# Side-chain edits in a minibinder against a response regulatory domain

A binder at this site has to cover exposed hydrocarbon while accommodating the charges and backbone polar groups around it. The target, a response regulatory domain-containing protein from unclassified Elusimicrobiota, presents aliphatic side chains on a helix beside a proline-containing loop, with acidic residues and a lysine nearby.

Target sequence: MPKRDIILVEDDHLVGEIARDILTGAGYSVTWVQHPCEAVAAVKKAHPRLVITDLMMPGISGLDLCKALSADPDLKGLKIMVMSAKNFEIERRRAQMFGAAHFLPKPFTEACLLKAVKDLLHGPAAHPH

Starting 64-residue binder: MYTVYILRAGKRRVERVLVTRAELEELLRRSDVRDVVRTPGAMMATIRNARGLAQVQIVDEDAQ

Modelled complex:
């Protein structure tokens, strides 16, 4: 089994529990960081394949986290997904500017979350033809 | 069918309940519902009813 596929940065207990349960149920290893100020250190220690972060969090924002992770040369190849409950056209553009590969609206279904994760971790499908 | 995830105020455990559309509609009708956010196939909100204050996420299990 992969060791640390995903770090989930989510301060909301309900959302974090739902996301962790979906992802672990699909076989991913997940570390849930409920205190956003700990997120950068956790990522640098675990070197996950994917970070999933809420956009709007107390203290450090998901945008600030994207900026910090994307600027770190030791984390090249890290995929970043951002979640948000807000109407997010401007925030989505800013997250993409700072290295987010995908934006997931909250609330999400299991199917939407797993599809987004699969697409990020397994890359764009090769054209088999 | 819908899955309702419920976190009641002061509790740590997230409850999961599978309900029919009619049961969901009755739950929402009997509740003061606030902070509603909807996406295709899902909804989150804060509810208050006779059982108290809770955060909920509701997922339509038949959504694609």

Initially, binder Y5, L7, R12 and V14 meet the target helix between H13 and I18. Binder V37, T39, A42 and M44 gather around target P107, binder Q57 spans helix and loop, and binder V59 rests on target T109.

All structures and binding changes here are computed by a model, not measured. Each mutant is compared with the reference, the best design so far.

## T39W

T39W sharply reduces predicted binding. In the reference, binder T39 lies against target P107 and hydrogen bonds to its backbone. The mutant cannot be placed reliably on the target, so its contacts are unknown. Tryptophan probably cannot reproduce the threonine's hydrogen bond in the available space. T39 stays.

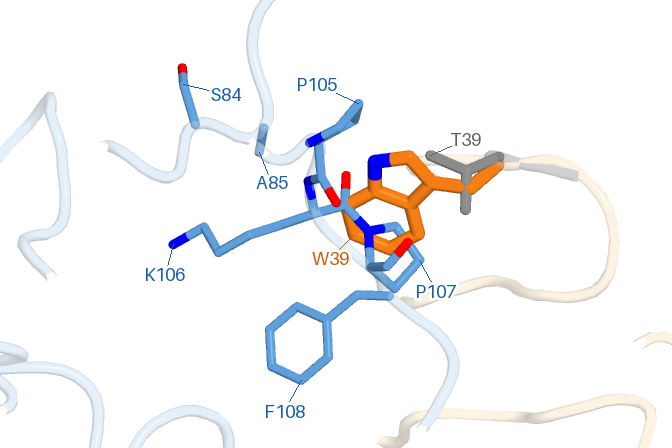
T39W overlaid on the reference pose, with the old side chain gray, the new one orange, and target S84, A85 and P105 through F108 blue. Each close-up shows one of several predicted models, with close polar atoms joined by dashes; the discussion ignores those that don't recur across predictions.

## Q55R

The Q55R mutant is predicted to bind more tightly. Q55, on the binder's sixth strand, only grazes target D12 and L14. Arginine forms a salt bridge with D12 and lies against L14, although binder M44 loses contact with target K106. A long aliphatic stem ending in a positive charge plausibly suits this pairing of leucine and aspartate. The mutant becomes the reference.

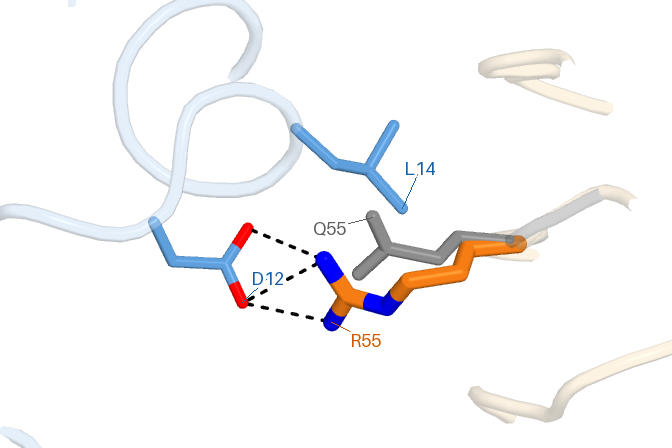
Q55R beside target D12 and L14.

## Q57R

Computed binding goes down steeply with Q57R. Binder Q57, also on the sixth strand, contacts target I18 and P107 and hydrogen bonds to the backbone of F108. No dependable arrangement emerges for the mutant complex. One possible cause is the cost of burying a charge among nonpolar groups. The edit is dropped.

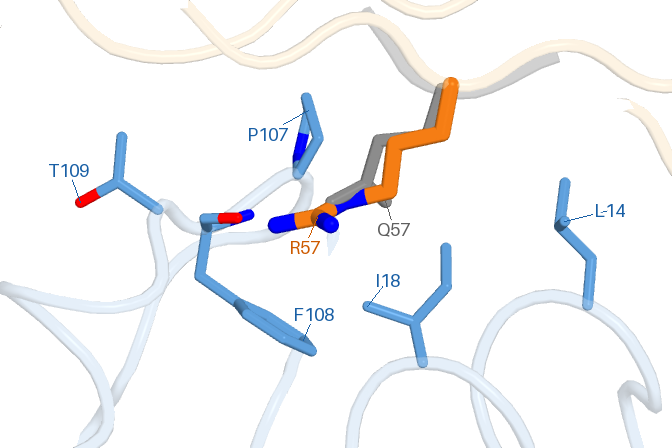
Q57R overlaid on the reference pose, near target L14, I18, P107, F108 and T109.

## Q57S

Q57S is computed to be unfavorable. Serine loses the glutamine's hydrogen bond to target F108 and only skims L14, I18 and P107. It appears too short to bridge the target's helix and loop, and the reference keeps Q57.

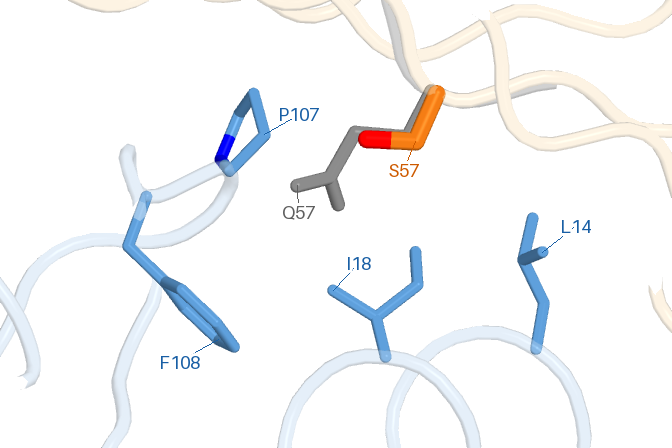
Q57S with target L14, I18, P107 and F108.

## V56F

Predicted binding is reduced by V56F. This sixth-strand position has only marginal contact with target L14, before and after the edit, so the contacts do not explain the loss. Because neighboring strand residues usually point in opposite directions, the ring may instead disturb the binder's own packing. V56 is retained.

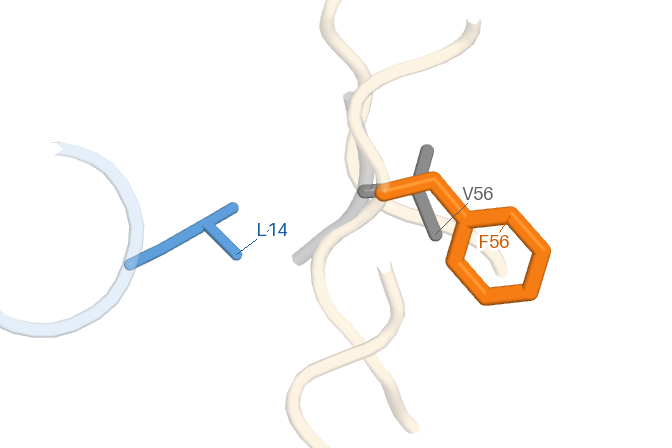
V56F near target L14.

## L7V

The L7V mutant is predicted to bind much more weakly. From the binder's first strand, L7 reaches target H13 and L14, whereas valine touches only L14. The extra length of leucine seems necessary to cover the histidine, and L7 stays.

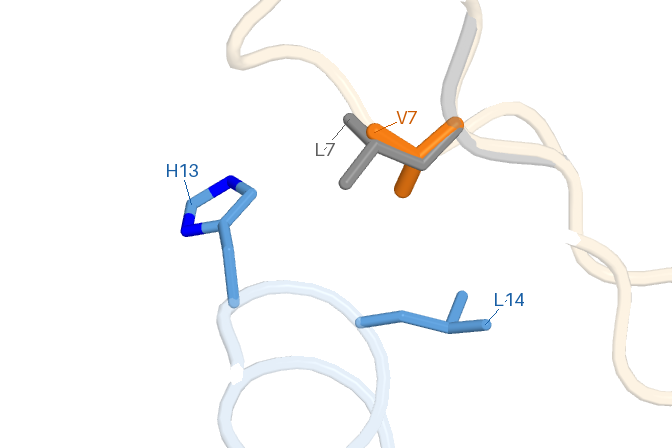
L7V alongside target H13 and L14.

## V59Y

With V59Y, computed binding falls markedly. Tyrosine keeps the valine's contact with target T109 and adds I18. However, binder Q57, on the same strand, loses its contact with target P107 and its hydrogen bond to F108. The ring may displace this neighbor, costing more than the added contact provides. The edit is not kept.

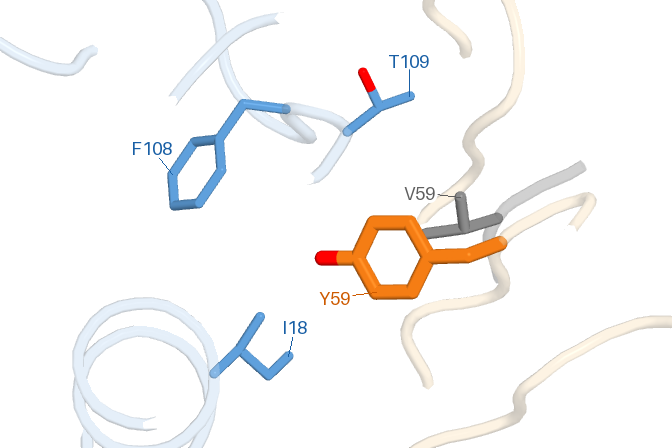
V59Y with target I18, F108 and T109.

## P40R

P40R leaves predicted binding essentially unchanged. Proline and arginine alike only brush target T109 from this binder loop, which suggests that the position is too peripheral for the new charge to matter. The reference keeps P40.

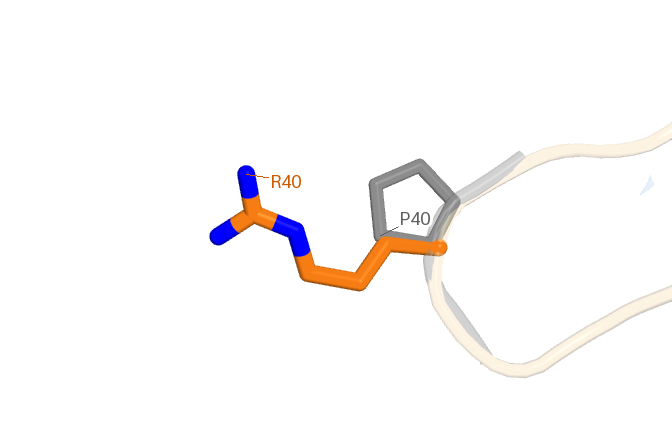
P40R, with no target residue near enough to be drawn.

## M44I

Computed binding is about the same with M44I. In the current reference, M44 on the binder's fifth strand touches target V15 and P107. Isoleucine keeps P107 and trades V15 for L14, apparently an even exchange of nonpolar contact. The edit is not carried forward.

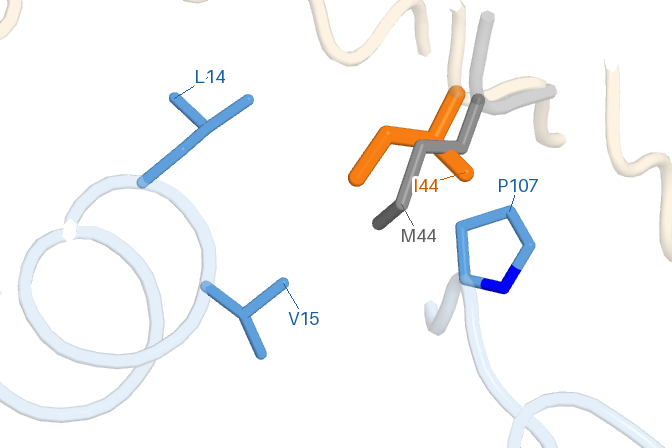
M44I among target L14, V15 and P107.

## Q57F

Predicted binding is improved by Q57F. Phenylalanine gives up the hydrogen bond to the target backbone, but keeps I18 and P107 and adds packing against L14, V15 and F108. Binder M44 also regains contact with target K106.

Together with the serine and arginine results, this suggests that the space between helix and loop suits a large, uncharged side chain, whose buried surface can outweigh a lost hydrogen bond. The reference now carries Q55R+Q57F.

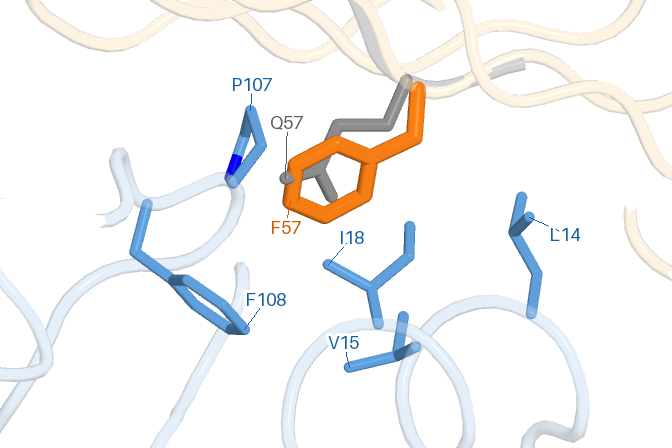
Q57F with target L14, V15, I18, P107 and F108.

## Y5L

Y5L lowers computed binding. Both tyrosine and leucine rest against target I18 from the binder's first strand, so the contacts offer no clear reason for the decline. Y5 is retained.

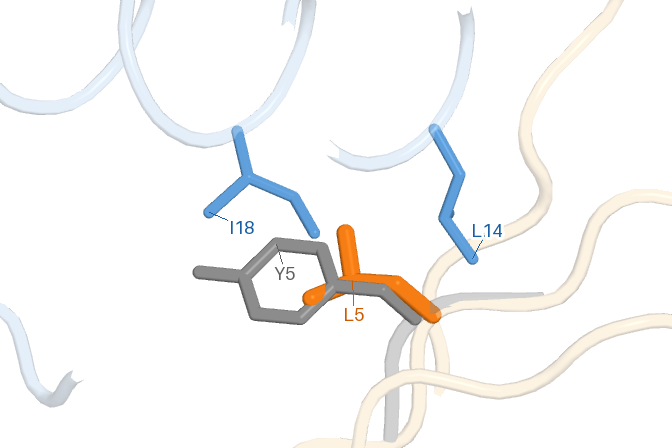
Y5L near target L14 and I18.

## T39I

T39I is computed to be strongly unfavorable. Isoleucine still touches target P107 and also reaches P105, but it has no hydroxyl to bond with the P107 backbone. Binder F57 also loses contact with target V15. Since isoleucine preserves threonine's beta branching, the likely causes are the missing hydroxyl and the added bulk, both of which apply to tryptophan too. T39 stays.

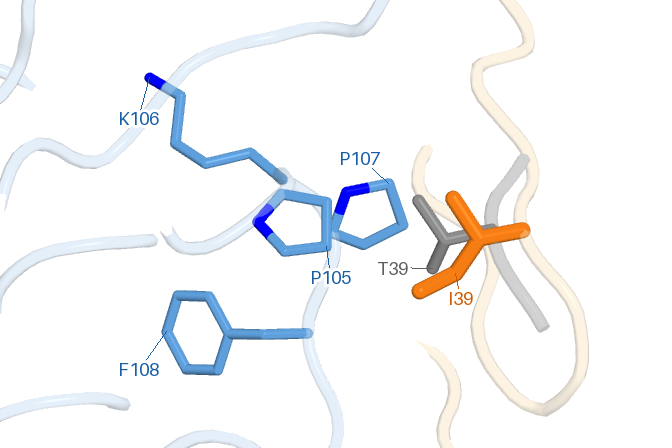
T39I beside target P105, K106, P107 and F108.

## Y5N

The Y5N mutant is predicted to bind about as tightly as the reference. Asparagine maintains the tyrosine's contact with target I18. A small polar residue is thus tolerated where leucine is unfavorable, a pattern that neither the contacts nor hydrophobicity explains. The reference keeps Y5.

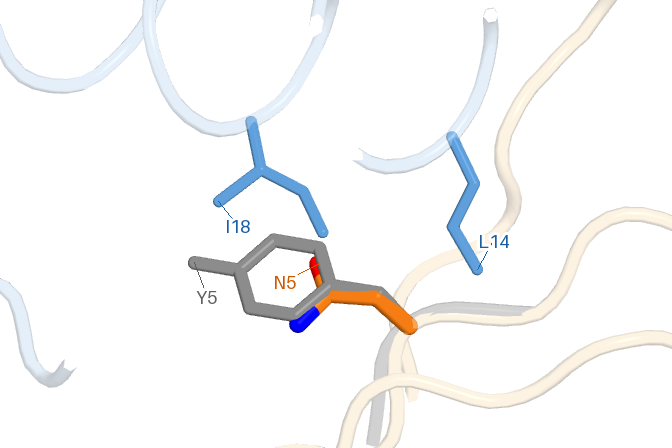
Y5N near target L14 and I18.

## M44R

Predicted binding is greatly reduced by M44R. Methionine lies against target K106 and P107. Arginine retains P107 but brings its positive charge close to the lysine. Elsewhere, binder F57 loses target V15, and the binder's terminal Q64 loses target A111. Because uncharged isoleucine is tolerated here in an earlier reference, charge repulsion is a reasonable explanation. The edit is discarded.

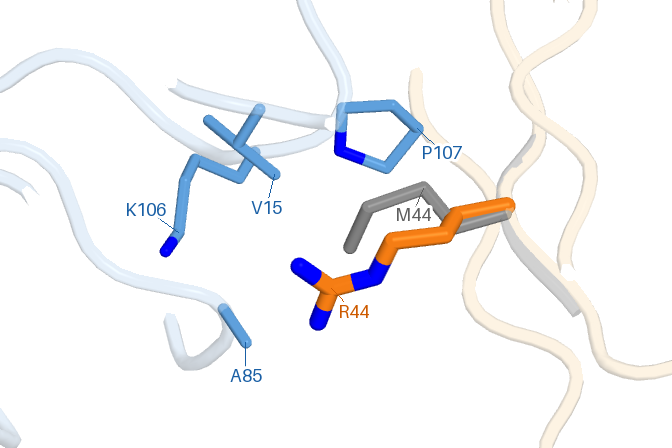
M44R with target V15, A85, K106 and P107.

## Y2F

Y2F makes no appreciable difference to computed binding. Neither ring has a persistent contact with the target from this first-strand position, so removing the hydroxyl presumably leaves the interface undisturbed. Y2 remains.

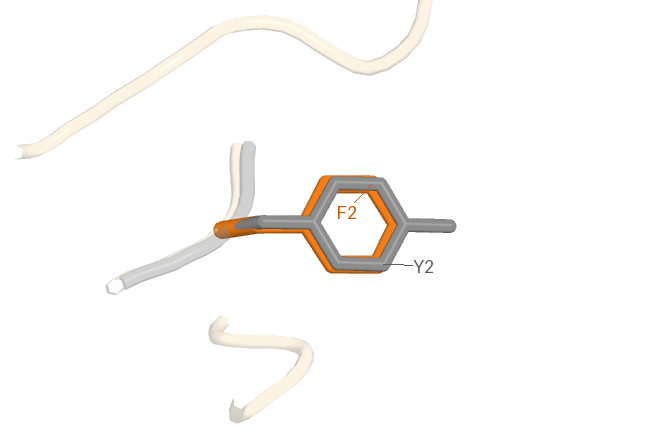
Y2F, with no target residue within drawing distance.

## F57L

Computed binding drops sharply with F57L. Leucine holds on to target I18 and P107 but loses the ring's contacts with L14, V15 and F108. Binder M44 also parts from target K106, and binder Q64 from target A111. Nonpolar character alone seems insufficient without the breadth of the ring. F57 is kept.

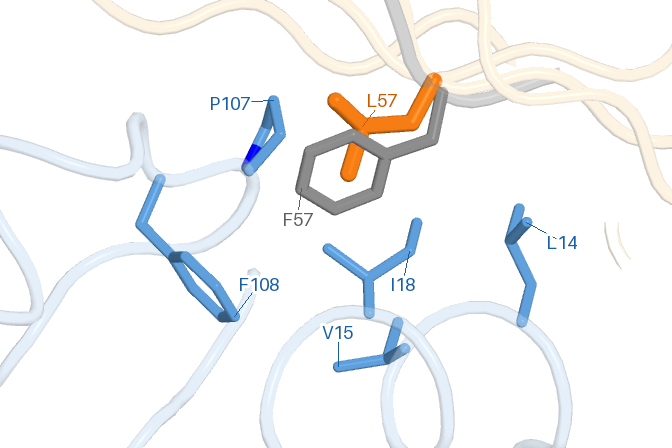
F57L with target L14, V15, I18, P107 and F108.

## Q55R+Q57F and the preferences of the site

The best design carries Q55R+Q57F. It is predicted to bind much more tightly than the starting binder, and its interface is modelled with confidence.

Final sequence: MYTVYILRAGKRRVERVLVTRAELEELLRRSDVRDVVRTPGAMMATIRNARGLARVFIVDEDAQ

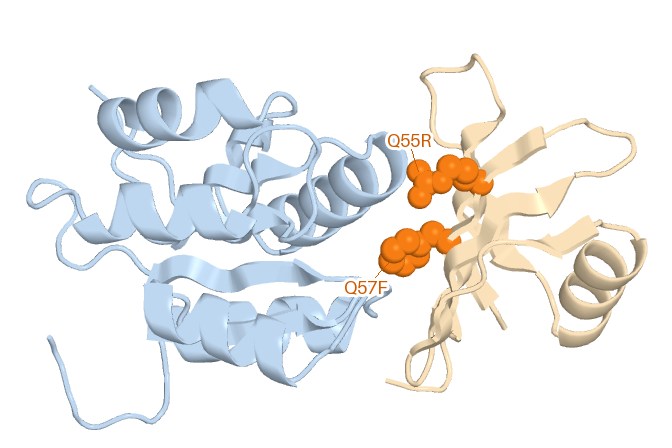
The final complex, with the target pale blue, the binder pale orange and the Q55R+Q57F side chains as orange spheres.

The predictions favor a broad aromatic side chain at binder position 57, where phenylalanine spans target L14, V15, I18, P107 and F108. Around it they favor arginine at 55 to pair with target D12, threonine at 39 to hydrogen bond to the target P107 backbone, and leucine at 7 to reach target H13 and L14. Binder position 44 suits a nonpolar residue such as methionine or isoleucine, and 59 suits compact valine. Binder positions 2 and 40 tolerate the edits tried, while 5 accepts tyrosine or asparagine better than leucine.

The predictions argue against arginine at binder position 57 or at 44, beside target K106. They also disfavor shorter side chains at binder positions 7 and 57, aromatic bulk at 56 and 59, and larger residues that lack the hydroxyl at 39.